Interviewer: A tryptophan on one of the target's strands stands out at this site. The target is a TITAN-like protein from Lamiales, possibly just one domain of it.

Target sequence: MADQFQKKRPNPNNNKNAKKKNSEQHEFEFCQVCKLNHNKGRRHIYFPSHKNSLSSLLMRFQSKLSDVKFFVKTPIILRPEHADRSCLWCIFCDCDILELDSTFACGNAIRHLASEEHWKRVKGFMWKHGGEKDRVDSFRISEADFAKVNFELRS

Starting minibinder, 63 residues: SLVEFLMREYGLSPREAAEAVVEIRAQGWDREDREAYRRARRRGERGLTPEEQEEEEERERRR

This is the structural model for those sequences.
Amino acid sequence: MADQFQKKRPNPNNNKNAKKKNSEQHEFEFCQVCKLNHNKGRRHIYFPSHKNSLSSLLMRFQSKLSDVKFFVKTPIILRPEHADRSCLWCIFCDCDILELDSTFACGNAIRHLASEEHWKRVKGFMWKHGGEKDRVDSFRISEADFAKVNFELRS
Amino acid sequence: SLVEFLMREYGLSPREAAEAVVEIRAQGWDREDREAYRRARRRGERGLTPEEQEEEEERERRR
């Protein structure tokens, strides 16, 4: 396997000769919640700093979701001058949901948040980061609510 | 929620509040979170240690 050379190479006491040591068996990996690299493997999700970051991230997403859910109840025609600026970032899917071709405010966001793909991503995210599994539905839009939006759009 | 806040504090109708939310939250609603996350992810992909990430964040804050 090709190695890398950087000016700042790893300390020789890491990884190279410590194949049997617990603390040195884990490669550095990026944590989406903490936004940092760590080498603690699964243990990382039990750190207080991780738990606090997760709580904050989920709370901010719930705030966004609450506003989007208002548009489920109250359809608003999206004015053209707002369409190219309207974007929802879904951290669970790591995607930007744009409204460039939407008739209604948050139309594409609602569709995404109700989708099976988003639901699966929320489930995987909660499992990976130690979130509560019974809260998965708190980060999505139900199929019943989505059906309500579609029905109103046809009326 | 921001919609309920606007209705309560500014006396807006539900439709007025929703339109204001569109204007207030477009691009900027989660832009800072999104950009901060993506900068951190790019640093992580470069294999930076936590210390190196802190140093880079300090430099970027000065721009």
């Amino acid at each position: 396997m090709a190695d890398q050379f950087q000016k700042k190479r790893p300390n020789p006491n890491n990884n190279k000769n410590a194949k049997k040591k617990n603390s040195e068996q884990h490669e550095f990996e990026f944590c989406q919640v903490c936004k940092l690299n760590h080498n603690k493997g699964r243990r990382h999700i039990y750190f207080p700093s991780h738990k606090n970051s997760l709580s904050s991230l989920l709370m901010r997403f719930q705030s966004k979701l609450s506003d989007v859910k208002f548009f489920v109840k109250t359809p608003i025609i999206l004015r053209p001058e707002h369409a190219d600026r309207s974007c929802l970032w879904c951290i669970f899917c790591d995607c930007d949901i744009l409204e460039l071709d939407s008739t209604f405010a948050c139309g594409n966001a609602i569709r995404h948040l109700a989708s099976e793909e988003h639901w699966k991503r929320v489930k995987g995210f909660m499992w990976k980061h130690g979130g509560e599994k019974d809260r998965v539905d708190s980060f999505r839009i139900s199929e019943a609510d989505f059906a309500k939006v579609n029905f109103e759009l046809r009326s | 929620s921001l919609v309920e806040f606007l209705m309560r504090e500014y006396g807006l109708s539900p439709r007025e509040a929703a339109e204001a939310v569109v204007e207030i939250r477009a691009q900027g609603w989660d832009r800072e979170d999104r950009e901060a996350y993506r900068r951190a992810r790019r640093r992580g992909e470069r294999g930076l240690t936590p210390e190196e990430q802190e140093e880079e964040e300090e430099r970027e804050r000065r721009r």

How do they meet?

Designer: That tryptophan, Trp89, lies against the binder's third helix, amid charged target residues such as Arg60, Lys64 and Asp96. The binder's second helix covers a hydrophobic patch formed by the target's Phe70, Phe71 and Ile76. All structures and outcomes here are computed predictions, and none is confirmed by experiment.

Interviewer: Take the mutation R25M. The binder's Arg25, in the second helix, only grazes the target's Asp67.

Designer: The predicted effect is positive, making this the best design so far and the base for further mutants. Met25 packs against the target's Phe71 and Cys106. A flexible, nonpolar chain probably suits that surface better than a charge with no firm partner.

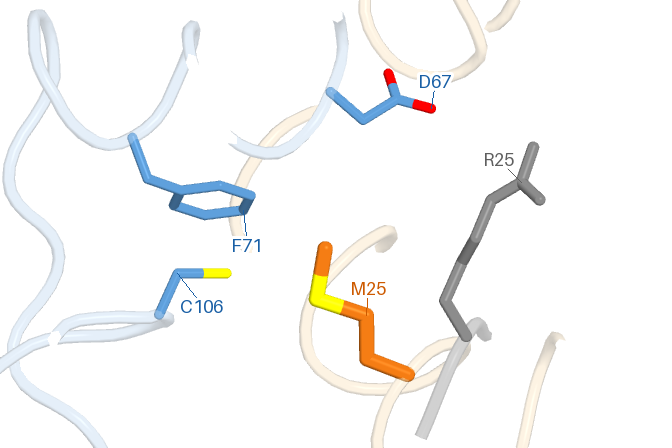
R25M with the target's Asp67, Phe71 and Cys106, showing the old side chain in gray, the new in orange and target residues in blue. The close-ups each come from a single predicted structure, whose polar contacts are dashed; some don't hold up in repeat predictions, and the text doesn't count them.

Interviewer: What about D30M, in the third helix?

Designer: Asp30 packs against the target's Lys64 and Trp89, forming a salt bridge with the lysine and a hydrogen bond to the tryptophan's backbone. The mutant is disfavored by the calculation, so Asp30 stays. Methionine keeps that packing and reaches the target's Arg60 and Phe61, but this apparently cannot repay the lost polar bonds.

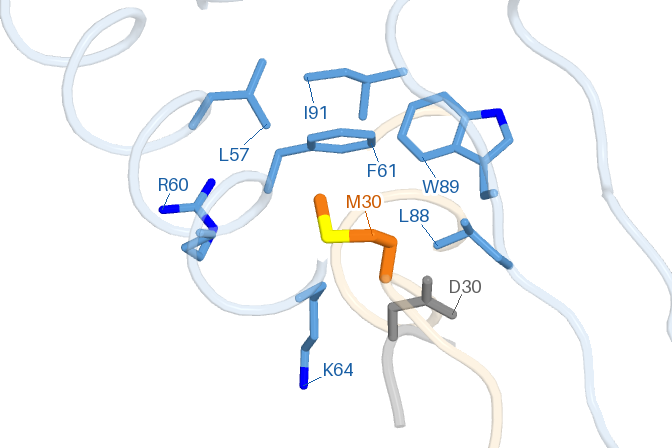
D30M among target residues including Arg60, Phe61, Lys64 and Trp89.

Interviewer: The binder's Leu48, in a loop, makes a backbone hydrogen bond to the target's Asn37. What does L48K do?

Designer: The prediction hardly moves, and leucine is retained. Lys48 only brushes Asn37, so the design seems fairly insensitive to that contact.

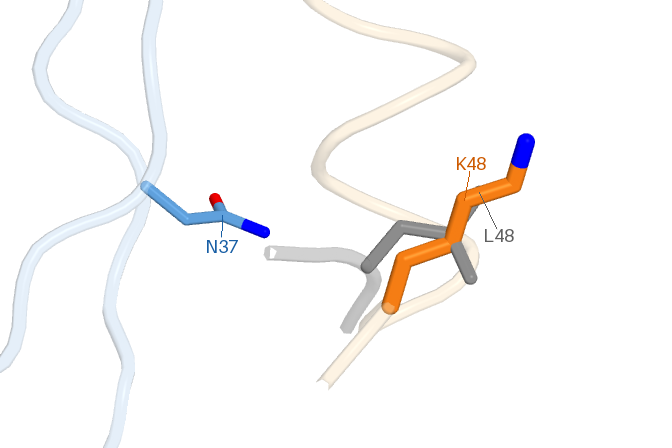
L48K beside the target's Asn37.

Interviewer: And W29K? Trp29, in the third helix, rests on the target's Lys64, Asp67 and Leu88.

Designer: That is predicted to diminish binding and is dropped. Lys29 finds no lasting partner, and the binder's Met25 also loses the target's Phe71. The broad ring probably fills a space that a thin, charged chain cannot.

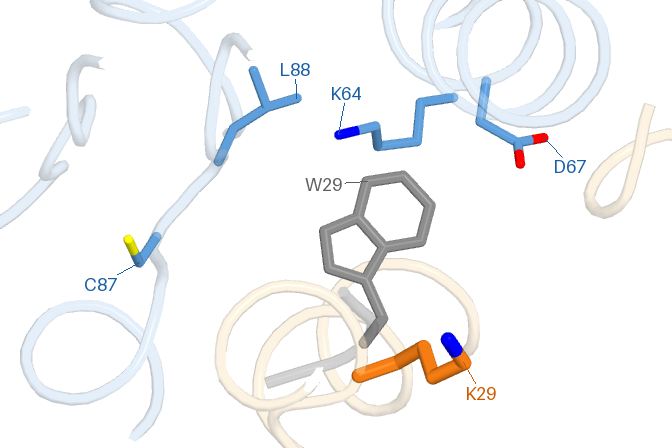
W29K with the target's Lys64, Asp67, Cys87 and Leu88.

Interviewer: In the second helix, Val21 contacts the target's Phe71. How does V21L fare?

Designer: It is expected to be a stronger binder, and Leu21 joins Met25 in the best design so far. Leucine keeps Phe71 and reaches the target's Asp67, while the binder's Val22 picks up Ile76 on the target. The extra length may improve the fit in this setting.

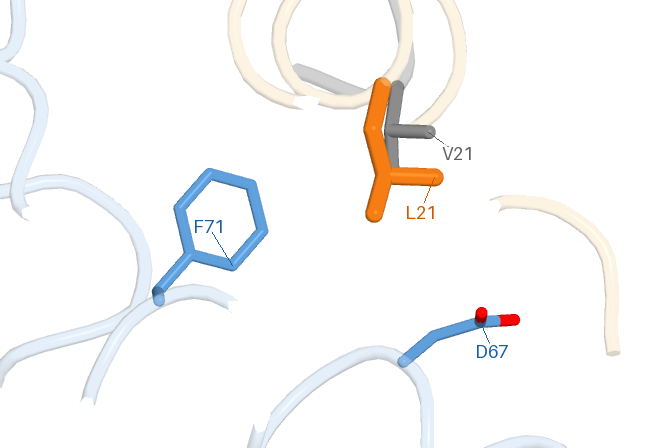
V21L next to the target's Asp67 and Phe71.

Interviewer: What happens with A18W in the same helix?

Designer: Ala18 nestles against the target's Phe70, Thr74 and Ile76. The predicted effect is strongly negative, so alanine remains. Tryptophan instead contacts the target's Phe71, Leu78, Ala105 and Cys106, and the binder's Leu21 and Val22 both lose Phe71. The ring seems too large for the original spot and appears to displace its neighbors.

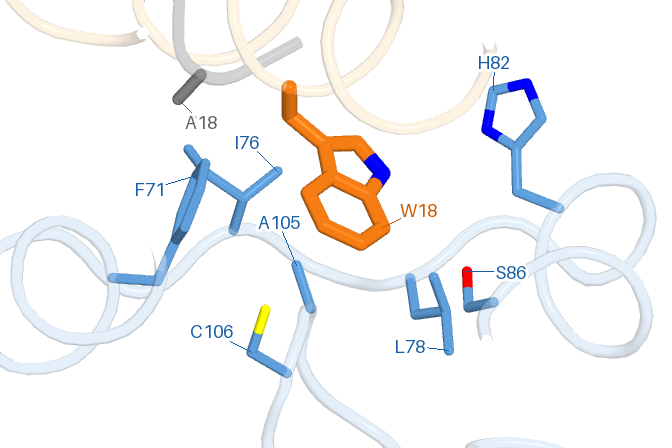
A18W with target residues including Phe71, Ile76, Leu78, Ala105 and Cys106.

Interviewer: Consider A36I. The third helix's Ala36 has only marginal contact with the target's Lys35.

Designer: The calculation is indifferent, and the mutation is left behind. Isoleucine engages Lys35 no more closely, suggesting that extra bulk has little to rest on here.

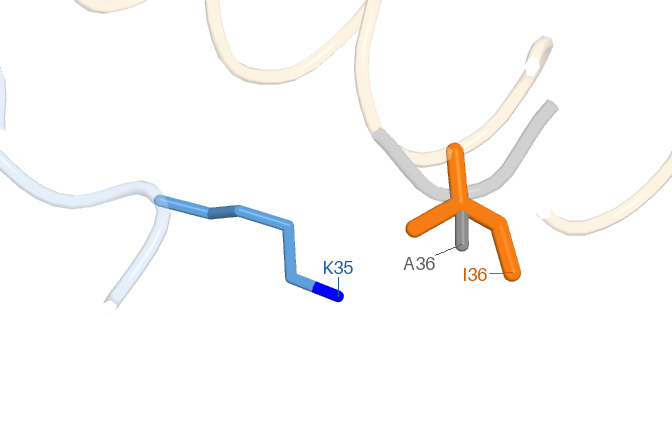
A36I near the target's Lys35.

Interviewer: And E19N, where the second helix's Glu19 skims the target's Ile76?

Designer: Predicted binding is about the same, so Glu19 stays. Asparagine skims Ile76 too, and the charge seems to matter little at this stage.

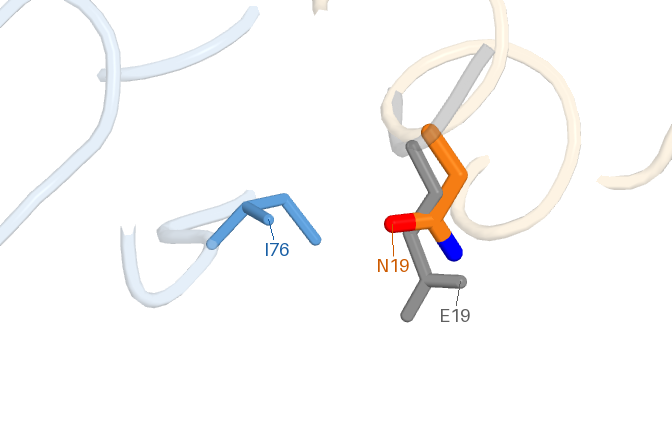
E19N near the target's Ile76.

Interviewer: What do the original residues touch in V3A/V22A/G44A?

Designer: Val3, in the first helix, packs on the target's Asp67 and Phe70, with a backbone hydrogen bond to Asp67. Val22 meets the target's Phe71, Ile76 and His82. Gly44, in the third helix, bonds through its backbone to the target's Asn37.

The combination is predicted to boost binding, and all three enter the best design so far. Ala3 keeps only Phe70 and Ala22 only Phe71, while Ala44 retains its bond and adds the target's Phe30. The binder's Ala17 now reaches Phe70, and its Glu19 forms a salt bridge with the target's Arg79. Smaller side chains may let the helices settle closer, and alanine favors a helix more than glycine does, but no single mutation can be credited.

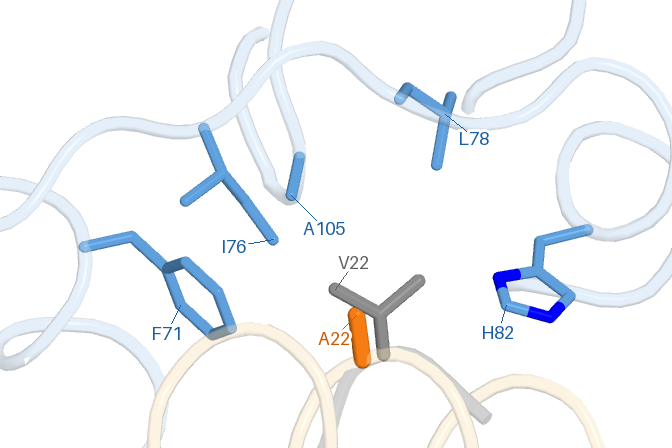
V22A with the target's Phe71, Ile76, Leu78, His82 and Ala105.

Interviewer: Glu45, in the third helix, has no consistent contact with the target. Does E45A matter?

Designer: Its predicted effect is neutral, and it is not kept. Alanine likewise stays clear of the target, as one might expect outside the interface.

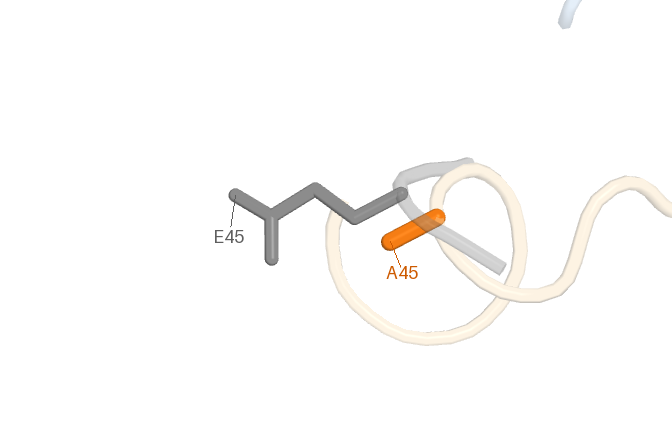
E45A, with no target residue near enough to draw.

Interviewer: How about L21V/A22V/M25Y, all in the second helix?

Designer: Each of those residues touches the target's Phe71. Leu21 also meets its Asp67, and Met25 spans its Asp67, Val68 and Cys106. This mutant is expected to be a much weaker binder and is set aside. Val21 keeps only Phe71, and Val22 adds the target's His82. Tyr25 hydrogen-bonds to Asp67 but gives up Val68, Phe71 and Cys106. Losing that nonpolar packing is a plausible cause, although the mutations are not separated here.

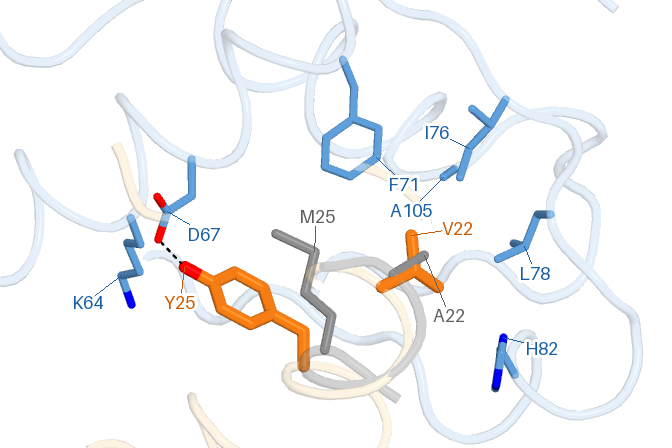
M25Y and A22V with target residues including Asp67, Phe71 and His82.

Interviewer: In the fourth helix, Glu54 is just within reach of the target's Leu36. What comes of E54L?

Designer: There is no appreciable predicted change, so Glu54 remains. Leucine does pack against Leu36, but this contact at the periphery seems to add little.

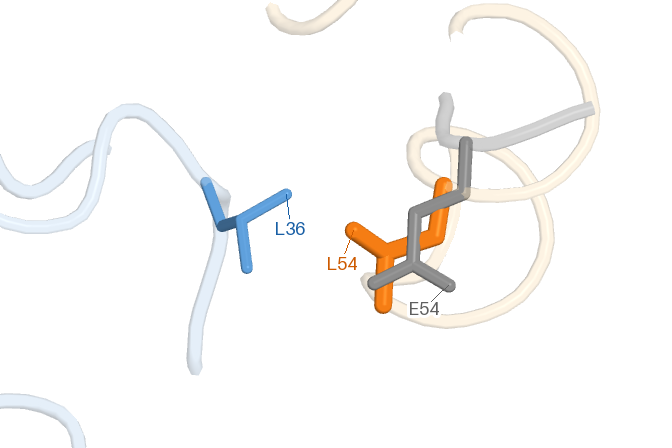
E54L beside the target's Leu36.

Interviewer: What about L21V alone, given Leu21's contacts with the target's Asp67 and Phe71?

Designer: The calculation rates it about level, and leucine stays. Valine holds Phe71 without reaching Asp67. Leucine's earlier advantage therefore seems to depend on the surrounding residues. This also points toward A22V, M25Y or the combination as the trouble in L21V/A22V/M25Y.

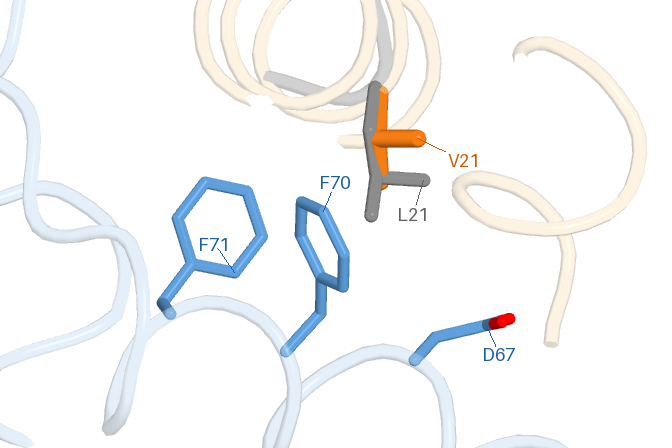
L21V with the target's Asp67, Phe70 and Phe71.

Interviewer: Take A17I/A18P/E23Q, also in the second helix.

Designer: Ala17 touches the target's Phe70, Ala18 its Phe70, Phe71, Thr74 and Ile76, and Glu23 packs against and hydrogen-bonds to its His82. The mutant is heavily disfavored by the calculation, and nothing carries forward. Ile17 and Pro18 keep the same partners, whereas Gln23 almost loses His82. Proline lacks the backbone hydrogen that a helix uses and may strain it, but that cannot be disentangled from the lost bond or the bulkier isoleucine.

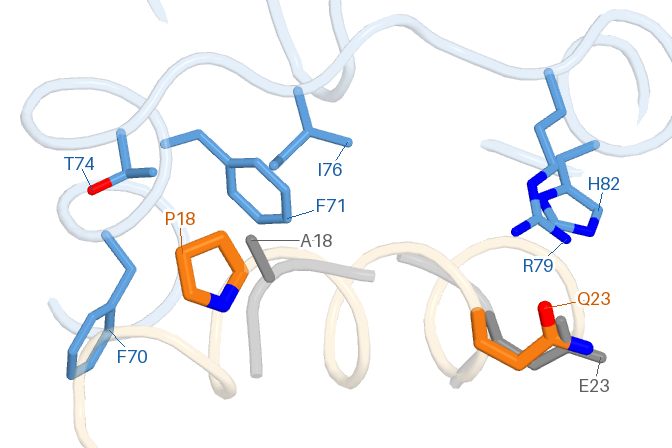
A18P and E23Q with target residues including Phe70, Phe71, Ile76 and His82.

Interviewer: And L21V/A22L/D33N?

Designer: Leu21 lies on the target's Asp67 and Phe71, and Ala22 on Phe71. Asp33, in the third helix, forms a salt bridge with the target's Arg60 and packs on its Trp89. The predicted effect is negative, so all three stay as they were. Val21 keeps Phe71, while Leu22 extends to the target's His82 and Ala105. Asn33 still touches Arg60 but loses the salt bridge and Trp89. Since L21V alone is neutral, the missing charge or crowding at position 22 is the likelier cause.

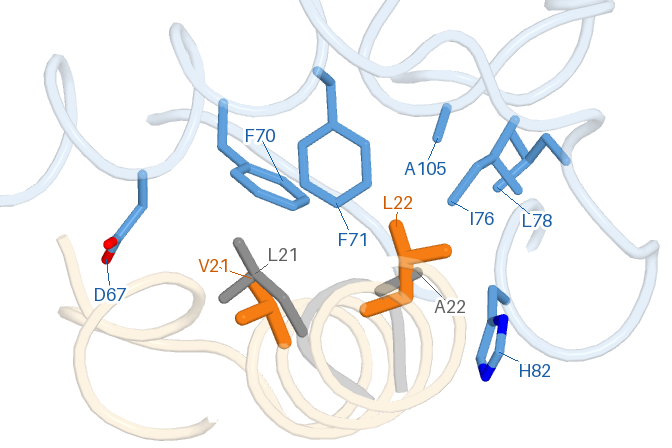
A22L and L21V with target residues including Phe71, His82 and Ala105.

Interviewer: What does D30M do in the present design? Asp30 still has its salt bridge to the target's Lys64 and its bond to the backbone of the target's Trp89.

Designer: It is predicted to diminish binding sharply, and aspartate is retained. Met30 packs on the target's Phe61 and Lys64 but can replace neither bond. Seeing a loss in both backgrounds strengthens the inference that this spot needs the carboxylate.

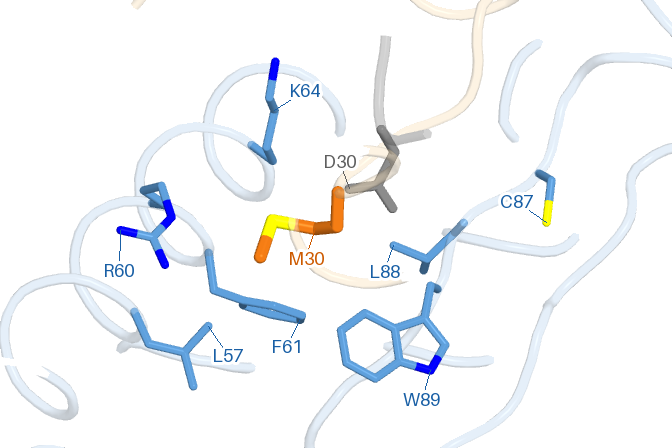
D30M with target residues including Phe61, Lys64 and Trp89.

Interviewer: Arg34, in the third helix, leans on the target's Trp89. How does R34H compare?

Designer: Predicted binding is essentially unchanged, so arginine stays. Histidine leans on Trp89 as well, suggesting that either flat group can cover the ring.

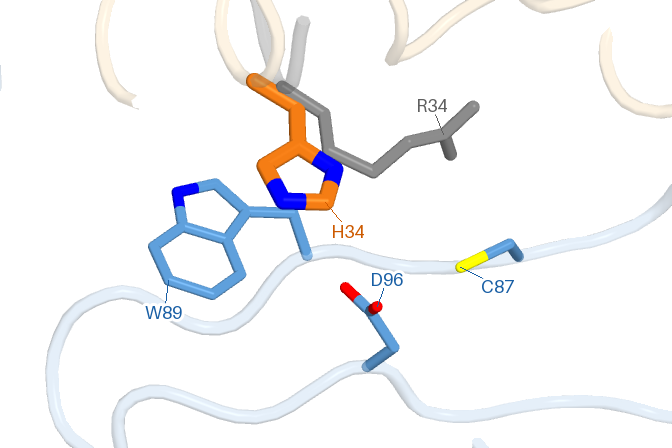
R34H with the target's Cys87, Trp89 and Asp96.

Interviewer: Which design comes out best overall?

Designer: The one carrying V3A/V21L/V22A/M25 changes, specifically V3A/V21L/V22A/R25M/G44A. It is expected to be a much stronger binder than the start, and its interface is modelled with confidence.

Its sequence: SLAEFLMREYGLSPREAAEALAEIMAQGWDREDREAYRRARRRAERGLTPEEQEEEEERERRR

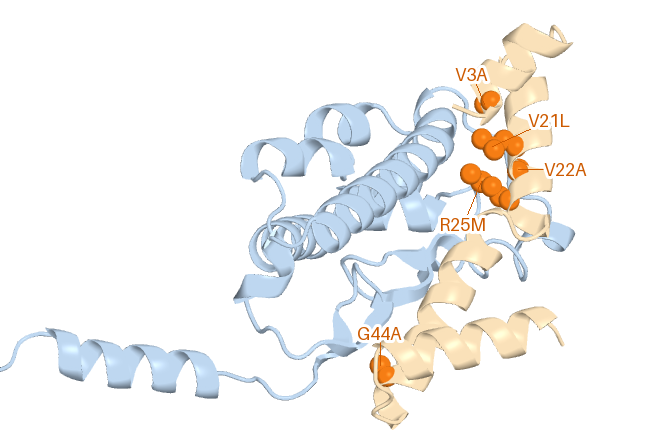
The whole final complex, with the target in pale blue, the binder in pale orange and side chains that differ from the start as orange spheres.

Interviewer: So what does this target want from a binder?

Designer: Over the target's Phe70, Phe71 and Ile76, the predictions favor nonpolar side chains of carefully matched size. That means alanine at binder position 18, leucine or valine at 21, and methionine at 25 reaching toward the target's Cys106. Alanines at 3, 22 and 44 are favored as a set.

Around the target's Trp89, they favor a broad aromatic, the binder's Trp29, and an acidic Asp30 paired with the target's Lys64 and the Trp89 backbone. The binder's Asp33 facing Arg60 and Glu23 facing His82 also look worth keeping, though both are changed only in combinations.

The predictions argue against bulk at binder position 18, lysine at 29 and trading Asp30's polar bonds for packing. Proline at 18, tyrosine at 25 and larger residues at 22 are suspect, on evidence from combined mutations. The substitutions at 19, 34, 36, 45, 48 and 54 make little computed difference.